A protein surface crowded with carboxylates poses an awkward problem for a binder. Charged groups are well solvated, so covering them costs energy unless the binder replaces the water with suitable partners, and any nonpolar side chains among them must be reached at the same time. The site considered here, on a CbtA family toxin from an Enterobacteriaceae toxin–antitoxin system, is such a surface, built from helices and loops. The binder is a 90-residue miniprotein.

Target sequence: MTEEQHHWQTVAGVLLSRHYGLTLNDTDLCEEVCVITMQEAGLRPYEAINDLAEKFDLERIDVNDYQQLSPPISLAHELRVLRELASH

Starting binder sequence: SKYPYRNGSYDAEIKGKKLRITPNHVIFHIKDEELSKELFEKLKEKAKKSKYLKPPVRDPYLKGRGSYPIFIRAKTEEALKEVIEVAEQV

Backbone model:
Amino acid sequence: MTEEQHHWQTVAGVLLSRHYGLTLNDTDLCEEVCVITMQEAGLRPYEAINDLAEKFDLERIDVNDYQQLSPPISLAHELRVLRELASH
Amino acid sequence: SKYPYRNGSYDAEIKGKKLRITPNHVIFHIKDEELSKELFEKLKEKAKKSKYLKPPVRDPYLKGRGSYPIFIRAKTEEALKEVIEVAEQV
């Protein structure tokens, strides 16, 4: 994988852990071929996580008790991760 | 501990089966295809009779060699207990 593809995978891993409590190894996103395919298709990390959550009926772990819904994560969640990673 | 705390996510093992437990789910990582099919069917049957469990999900193409994962929502302690009981039978 290229550095850009490793970065894509890192961002996906943070989103997966933060919002669903899973690791890359719980999903196909640990596989190089999966990351390369999605990144080259123009799919953003947050979109990939939303696709996994829908496919596997996952529920957000970071929403407050009042909602009882599992809203998809957004570009804003991803941009926050990007900002956090750049500050290191 | 023999049961994970539901305020975070933990890796565990039940009768040789590796799994991750989150506040809302259990994900089994099964290396043997026939064992995965058996566990999936037992979880599916349990979910039909349970007011706590949603049906499990698997994708036989999700991982290549070496894994046949099963995902199941198990948000309540009752649901988690039911999943663990099924896993101990397989």
């Amino acid at each position: 994988m290229t550095e850009e593809q490793h970065h894509w995978q890192t961002v996906a891993g943070v989103l997966l852990s933060r919002h669903y409590g899973l690791t890359l190894n719980d999903t196909d996103l640990c596989e190089e071929v999966c990351v390369i395919t999605m990144q080259e298709a123009g799919l953003r990390p947050y979109e990939a996580i939303n696709d996994l959550a829908e496919k596997f009926d996952l529920e957000r772990i970071d929403v407050n008790d009042y909602q009882q819904l599992s809203p998809p994560i957004s570009l804003a969640h991803e941009l926050r991760v990007l900002r956090e990673l750049a500050s290191h | 501990s023999k049961y994970p705390y539901r305020n975070g996510s933990y890796d565990a093992e039940i009768k040789g089966k590796k799994l991750r437990i989150t506040p809302n789910h259990v994900i089994f990582h099964i290396k043997d295809e026939e064992l995965s099919k058996e566990l999936f069917e037992k979880l599916k049957e349990k979910a039909k009779k349970s007011k706590y469990l949603k049906p499990p999900v698997r994708d036989p193409y999700l991982k290549g060699r070496g894994s046949y994962p099963i995902f199941i929502r198990a948000k309540t302690e009752e649901a988690l207990k039911e999943v663990i009981e099924v896993a101990e039978q397989v």

All structures and effects described here are predicted by modelling, and none has been checked by experiment. In the starting complex, binder Arg20 and His29 meet target Asp26, binder Phe71 rests on target Phe56 and Leu58, and binder Arg73 pairs with target Asp57 and Glu59. Mutations always refer to the binder, and each variant is compared with its parent, the best design up to that point.

## Variant 1: S9P and G64V

With S9P and G64V, the variant outperforms the starting design in silico by a wide margin and becomes the parent. Both positions lie in loops. Pro9 still touches target Gly21 but gives up serine's hydrogen bond to its backbone. Gly64 had no stable contact, whereas Val64 packs against target Thr27 and Asp28, and neighbouring binder Arg65 now reaches target Asn25. The added packing plausibly outweighs the lost hydrogen bonding, although proline may also help by stiffening its loop.

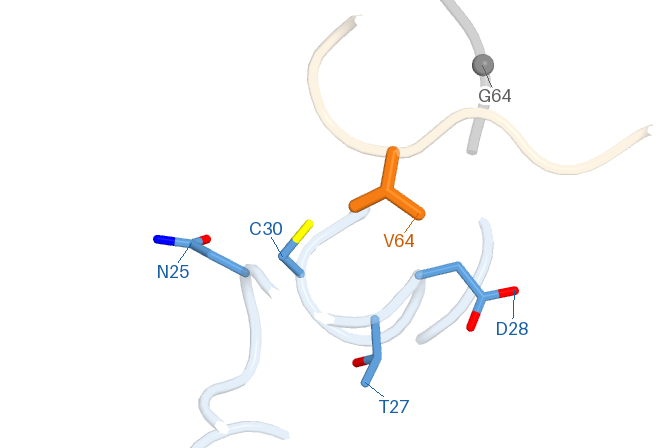
G64V near target Asn25, Thr27, Asp28 and Cys30, with the old binder laid onto the new pose; in close-ups the old side chain is gray, the new one orange and target residues blue. In every panel, a dashed line is a polar contact in that particular model; the text counts only contacts that most of the models share.

## Variant 2: R6D and K75I

Predicted binding is greatly reduced by R6D and K75I, and the parent stands. Loop residue Arg6 loses its salt bridge to target Asp65, while Ile75, in another loop, touches target Glu59 without being able to pair with its charge as lysine did. Removing two positive charges and adding a negative one probably suits this acidic surface poorly.

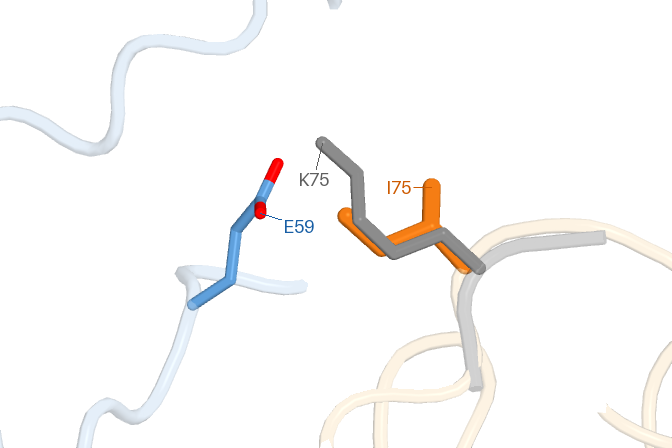
K75I beside target Glu59.

## Variant 3: R6K and N24F

The variant carrying R6K and N24F underperforms in silico and is set aside. Lys6 keeps the charge but not the salt bridge to target Asp65. In the loop at position 24, phenylalanine lies against target Glu59, Arg60 and Ile61, but lacks asparagine's hydrogen bond to the Arg60 backbone. Binder Pro9 and Arg20 also lose hold of target Gly21, suggesting that the bulky ring disturbs the local fit.

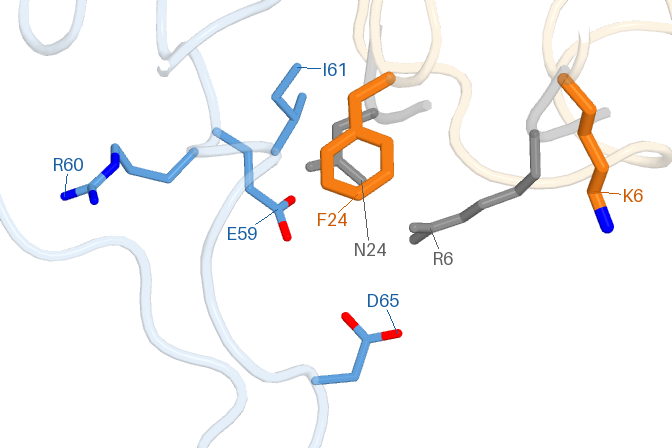
N24F and R6K with target Glu59, Arg60, Ile61 and Asp65.

## Variant 4: K54R and K75R

K54R with K75R is expected to give a stronger binder, and both mutations are carried forward. Lys54 only grazed target Asp57, whereas arginine in this loop forms a salt bridge with it. Arg75 preserves lysine's packing and ion pairing with target Glu59. Since net charge is unchanged, the gain may come from the reach and broad hydrogen-bonding edge of the guanidinium group, at either position or both.

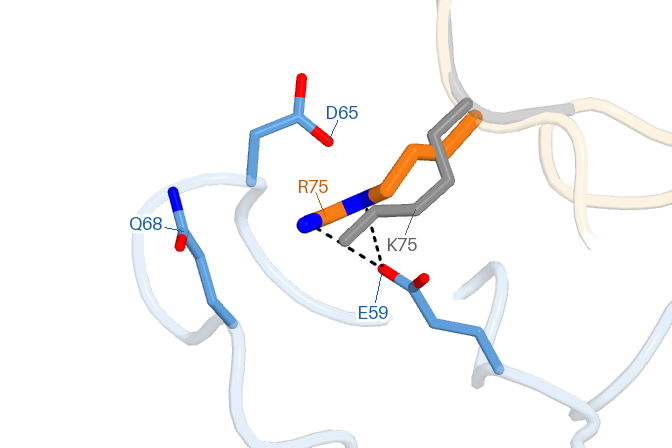
K75R with target Glu59, Asp65 and Gln68.

## Variant 5: R54S and F71L

R54S and F71L sharply reduce predicted binding, and are not kept. No reliable complex is obtained, so only the parent's contacts can guide interpretation. Serine cannot replace the salt bridge to target Asp57, and leucine, on the fourth strand, offers less surface than Phe71 to the hydrophobic cluster of target Leu22, Phe56 and Leu58.

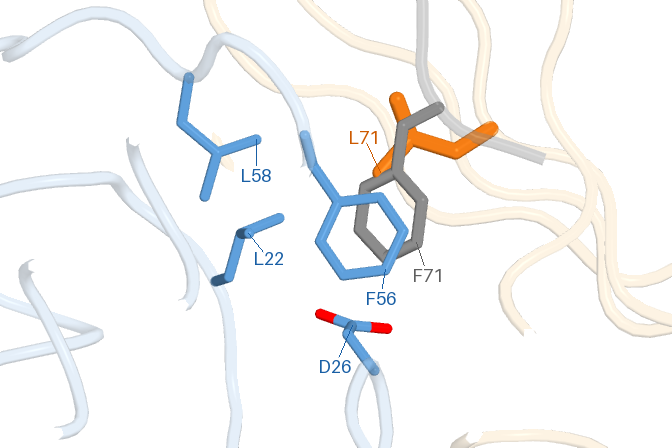
F71L with target Leu22, Asp26, Phe56 and Leu58.

## Variant 6: R65S and F71L

Paired with R65S, F71L again yields a variant expected to be a much weaker binder, leaving the parent in place. Its position on the target is uncertain. Serine removes the long loop side chain that lay against target Asn25 and Cys30, but the recurrence of F71L casts suspicion on the loss of the aromatic ring, without isolating it.

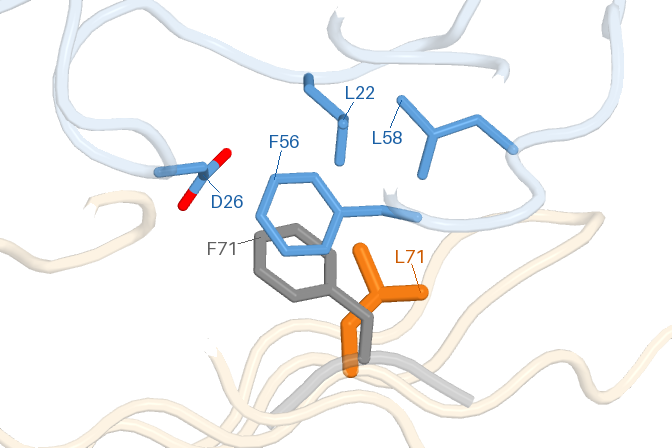
F71L among target Leu22, Asp26, Phe56 and Leu58.

## Variant 7: I27F and R75Y

The combination of I27F and R75Y underperforms badly in silico and is dropped. The model finds no convincing binding mode. In the parent, Ile27 on the third strand touches target Leu22, where phenylalanine may be too large. Tyrosine at 75 also cannot reproduce the salt bridge to target Glu59, so either mutation could be responsible.

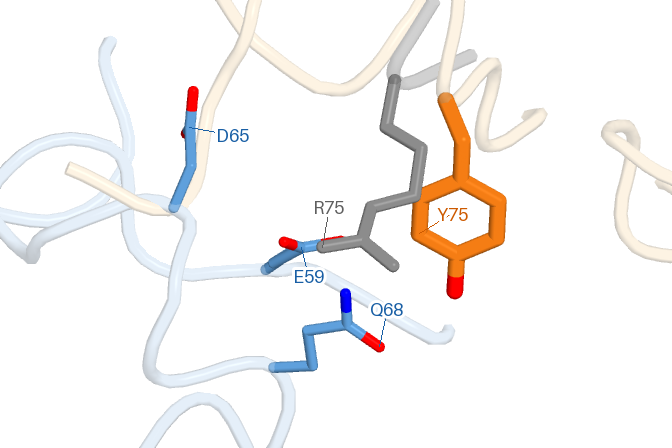
R75Y near target Glu59, Asp65 and Gln68, with the variant laid onto the parent's pose.

## Variant 8: R54K and V64N

Predicted binding falls steeply with R54K and V64N, so the parent is retained. Again the complex cannot be placed with confidence. Position 54 reverts to a residue that scarcely reached target Asp57, and a polar amide replaces the valine against target Thr27 and Asp28. Because earlier parents docked with Lys54, asparagine at 64 is the likelier cause of the lost pose.

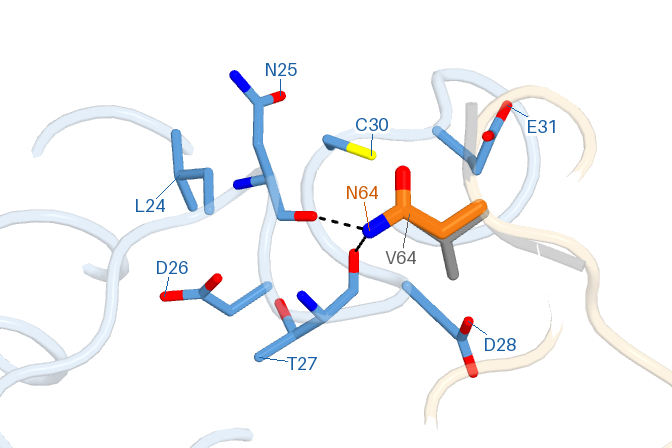
V64N beside the target segment from Leu24 to Glu31, including Thr27 and Asp28.

## Variant 9: L62Y and F71I

L62Y together with F71I is expected to make a weaker binder, and neither is adopted. In its loop, Tyr62 keeps leucine's contacts with target Asp28 and Phe56, extends to Thr27 and Lys55, and hydrogen-bonds to the side chain and backbone of Asp28. Ile71, however, no longer reaches target Leu22, and binder Asp59 leaves target Phe56. New polar contacts at the edge apparently do not compensate for thinner hydrophobic packing.

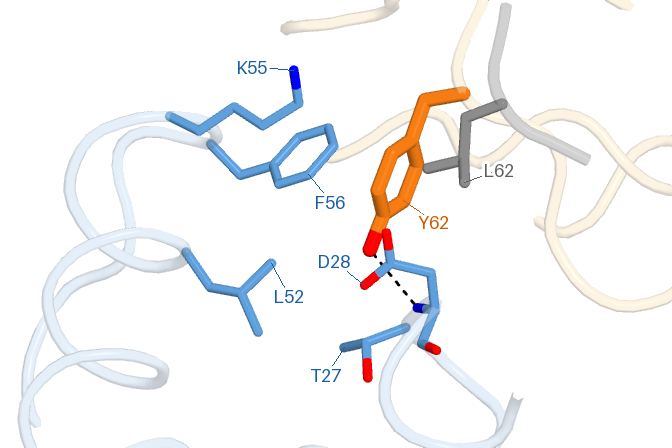
L62Y with target Thr27, Asp28, Leu52, Lys55 and Phe56.

## Variant 10: R6K and V64I

Predicted binding is essentially unchanged by R6K and V64I, and the parent stays. Ile64 covers target Thr27 and Asp28 as valine does, consistent with a position that accepts either branched hydrocarbon. The salt bridge from position 6 to target Asp65 disappears, as does some packing by binder Phe71 and Arg73. That bridge therefore seems dispensable, which points toward N24F as the larger liability in variant 3.

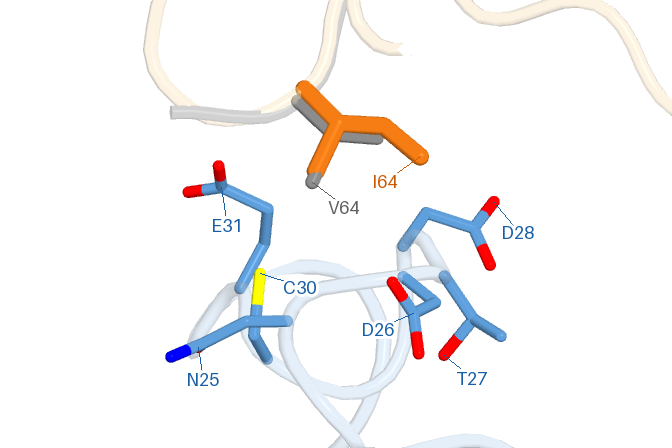
V64I with target Asn25, Asp26, Thr27, Asp28, Cys30 and Glu31.

## Variant 11: T22Y and V64T

T22Y and V64T give a variant that falls far short of its parent in silico and is discarded. In the loop, Tyr22 extends beyond target Gly21 to Leu22 and hydrogen-bonds to Thr23 and Asp26, but binder Pro9 and Arg20 lose their contacts with Gly21. Thr64, similar to valine in shape but more polar, retains target Thr27 and loses Asp28. The tyrosine may displace existing interactions as it makes its own, though the two effects cannot be separated.

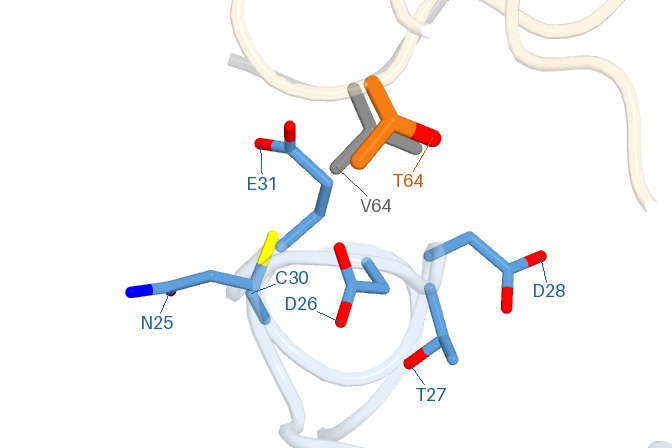
V64T with target Asn25, Asp26, Thr27, Asp28, Cys30 and Glu31.

## Variant 12: N24L and R54K

A much weaker binder is expected from N24L and R54K, which are not carried forward. Leu24 packs on target Glu59 and Ile61 but cannot hydrogen-bond to the Arg60 backbone, and Lys54 makes no lasting contact with target Asp57. As with N24F, binder Pro9 and Arg20 detach from target Gly21. The repetition suggests that Asn24 helps to seat this side of the binder.

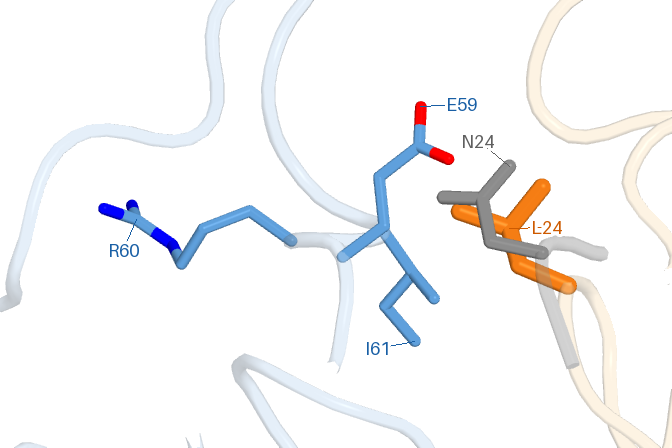
N24L against target Glu59, Arg60 and Ile61.

## Variant 13: P23E and R75K

With P23E and R75K, predicted binding is reduced and the parent is kept. The contacts do not explain this: Glu23 still touches target Ile61, and Lys75 still pairs with target Glu59. Possible causes include a more flexible loop without proline, an extra carboxylate near an acidic surface, and less effective pairing by lysine.

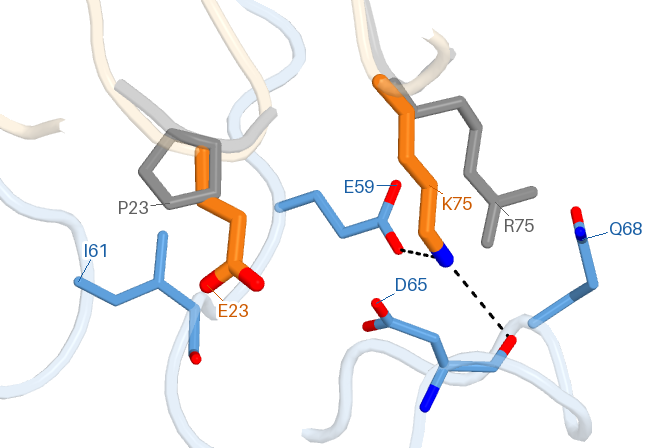
R75K and P23E with target Glu59, Ile61, Asp65 and Gln68.

## Variant 14: H25N and I27V

The variant with H25N and I27V outperforms its parent in silico and takes its place. Both residues lie on the third strand. Binder Asn25 keeps histidine's packing on target Leu58 and Glu59 and its hydrogen bond to the Glu59 backbone, adding another to the backbone of target Tyr20. Val27 touches target Asp26 instead of Leu22, while binder Arg20 settles against target Leu22 and Thr23. The smaller side chains may allow a closer fit, with the amide linking separate stretches of target backbone.

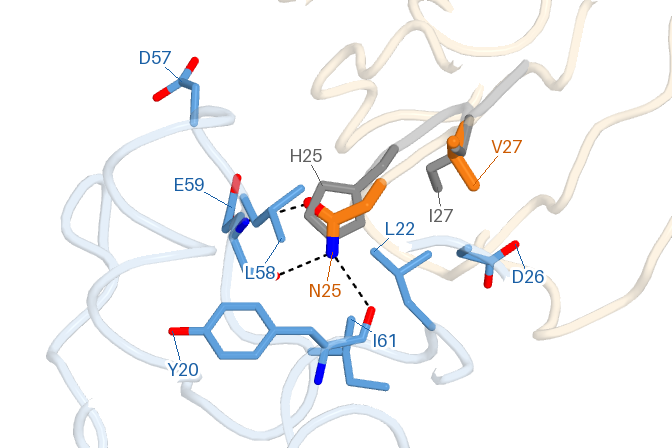
H25N and I27V with target Tyr20, Leu22, Asp26, Leu58 and Glu59.

## Variant 15: R20P and P23D

R20P and P23D reduce predicted binding and are left behind. Proline on the second strand abandons the hydrogen bond to the target Gly21 backbone, the packing on Leu22 and Thr23, and the salt bridge to Asp26. Asp23 leaves target Ile61 and sits close to the like charge of Glu59. The binder shifts, and its Asn24 loses the target Arg60 backbone. Both lost attraction and new repulsion probably contribute.

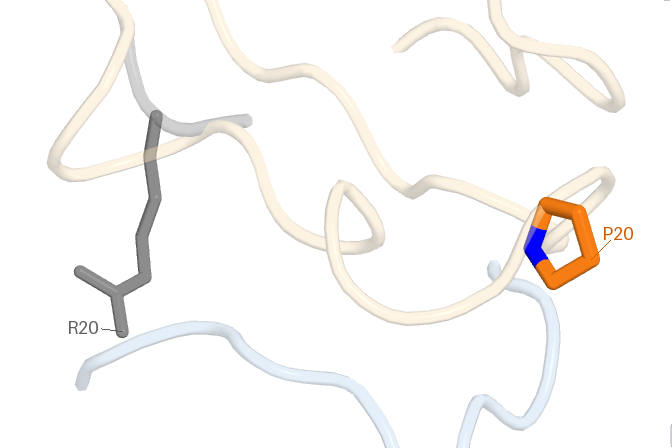
R20P, with the old binder laid onto the new pose and no target residue close enough to be drawn.

## Variant 16: V57L and F71W

V57L with F71W underperforms severely in silico, and the parent remains. No dependable pose emerges. Loop residue Val57 and strand residue Phe71 both press on target Phe56 in the parent, so enlarging them together may overcrowd the cluster. Given the leucine and isoleucine variants, position 71 appears to need a particular size and shape as well as hydrophobicity.

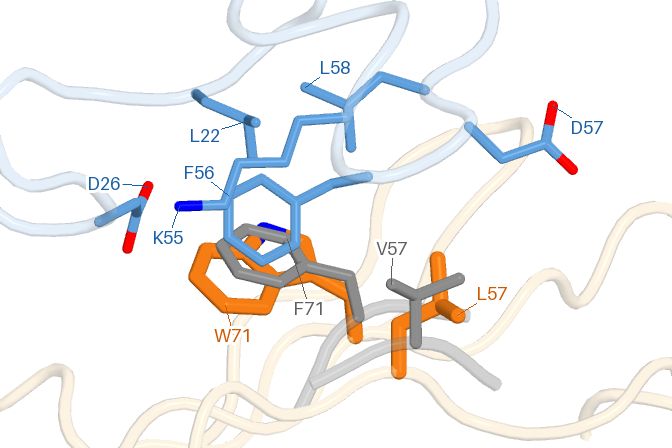
F71W and V57L with target Leu22, Asp26, Lys55, Phe56, Asp57 and Leu58.

## Variant 17: R20A and N25R

R20A and N25R are expected to weaken binding greatly, and are not retained. The docking is too uncertain to assign contacts. Alanine cannot supply the salt bridge to target Asp26, and arginine is probably too long for the place that binder Asn25 occupies between the target Tyr20 and Glu59 backbones. Positive charge seems useful only where it fits.

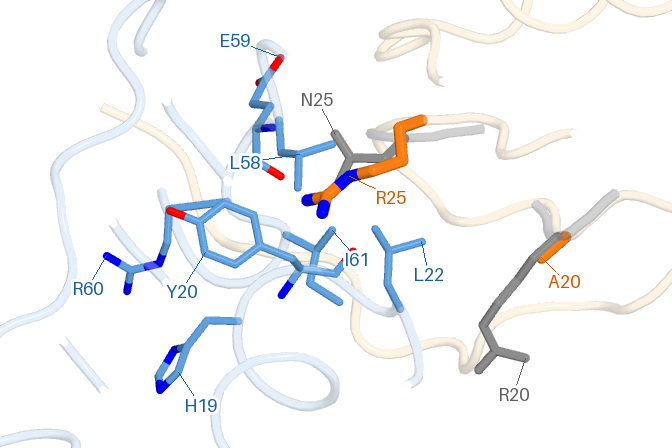
N25R and R20A near target Tyr20, Leu22, Leu58 and Glu59, with the variant laid onto the parent's pose.

## Variant 18: S1A and L62F

Predicted binding is reduced with S1A and L62F, so the parent holds. Position 1 makes no persistent target contact in either form, making L62F the likelier cause. Phe62 adds target Thr27 and Leu52 to the Asp28 and Phe56 contacts of leucine, so the contacts alone do not account for the decline. As with tyrosine here, touching more of the target does not ensure a better fit.

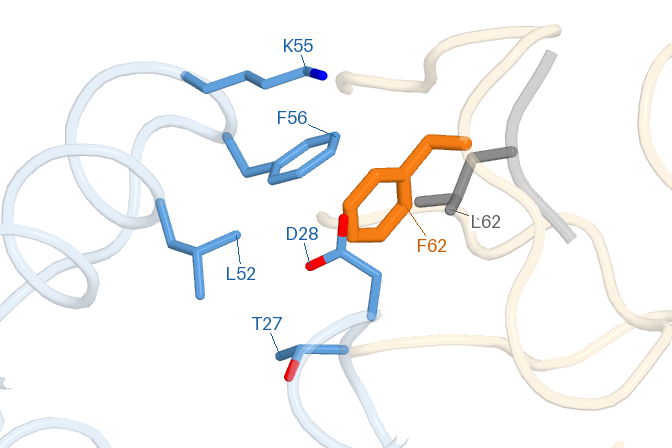
L62F with target Thr27, Asp28, Leu52, Lys55 and Phe56.

## The resulting design

The best design overall is variant 14, which carries S9P, H25N, I27V, K54R, G64V and K75R. It far outperforms the starting design in silico, and its interface is modelled with confidence.

Final binder sequence: SKYPYRNGPYDAEIKGKKLRITPNNVVFHIKDEELSKELFEKLKEKAKKSKYLRPPVRDPYLKVRGSYPIFIRARTEEALKEVIEVAEQV

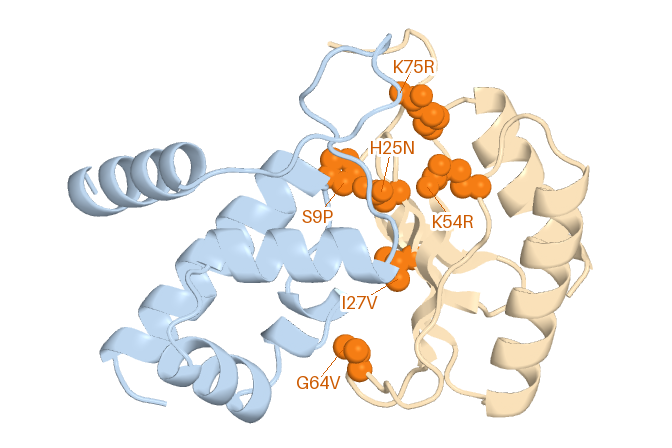
The whole final complex, with the target pale blue, the binder pale orange and side chains that differ from the start as orange spheres.

Because mutations came in pairs, preferences at single positions remain inferences. The predictions favor a closely fitted hydrophobic centre, with binder Phe71 on target Leu22, Phe56 and Leu58, flanked by Val57 and Leu62, and valine or isoleucine at 64 against target Thr27. Around it they favor arginines facing the target's carboxylates: binder Arg20 at Asp26, Arg54 at Asp57, Arg73 at Asp57 and Glu59, and Arg75 at Glu59. Binder His29 and Asp59, never varied, add polar contacts with target Asp26 and Lys55 respectively. Compact asparagines at binder positions 24 and 25 suit the exposed target backbone of Arg60, Tyr20 and Glu59, with a small valine nearby at 27.

The same predictions argue against replacing Phe71, adding bulk at binder positions 22, 24, 25, 27, 57 or 62, making 64 polar, exchanging Pro23 for an acidic residue, or removing the charges at 20, 54 and 75. Side chains that match the available space and satisfy a specific partner generally fare better in these models than those that simply touch more of the target.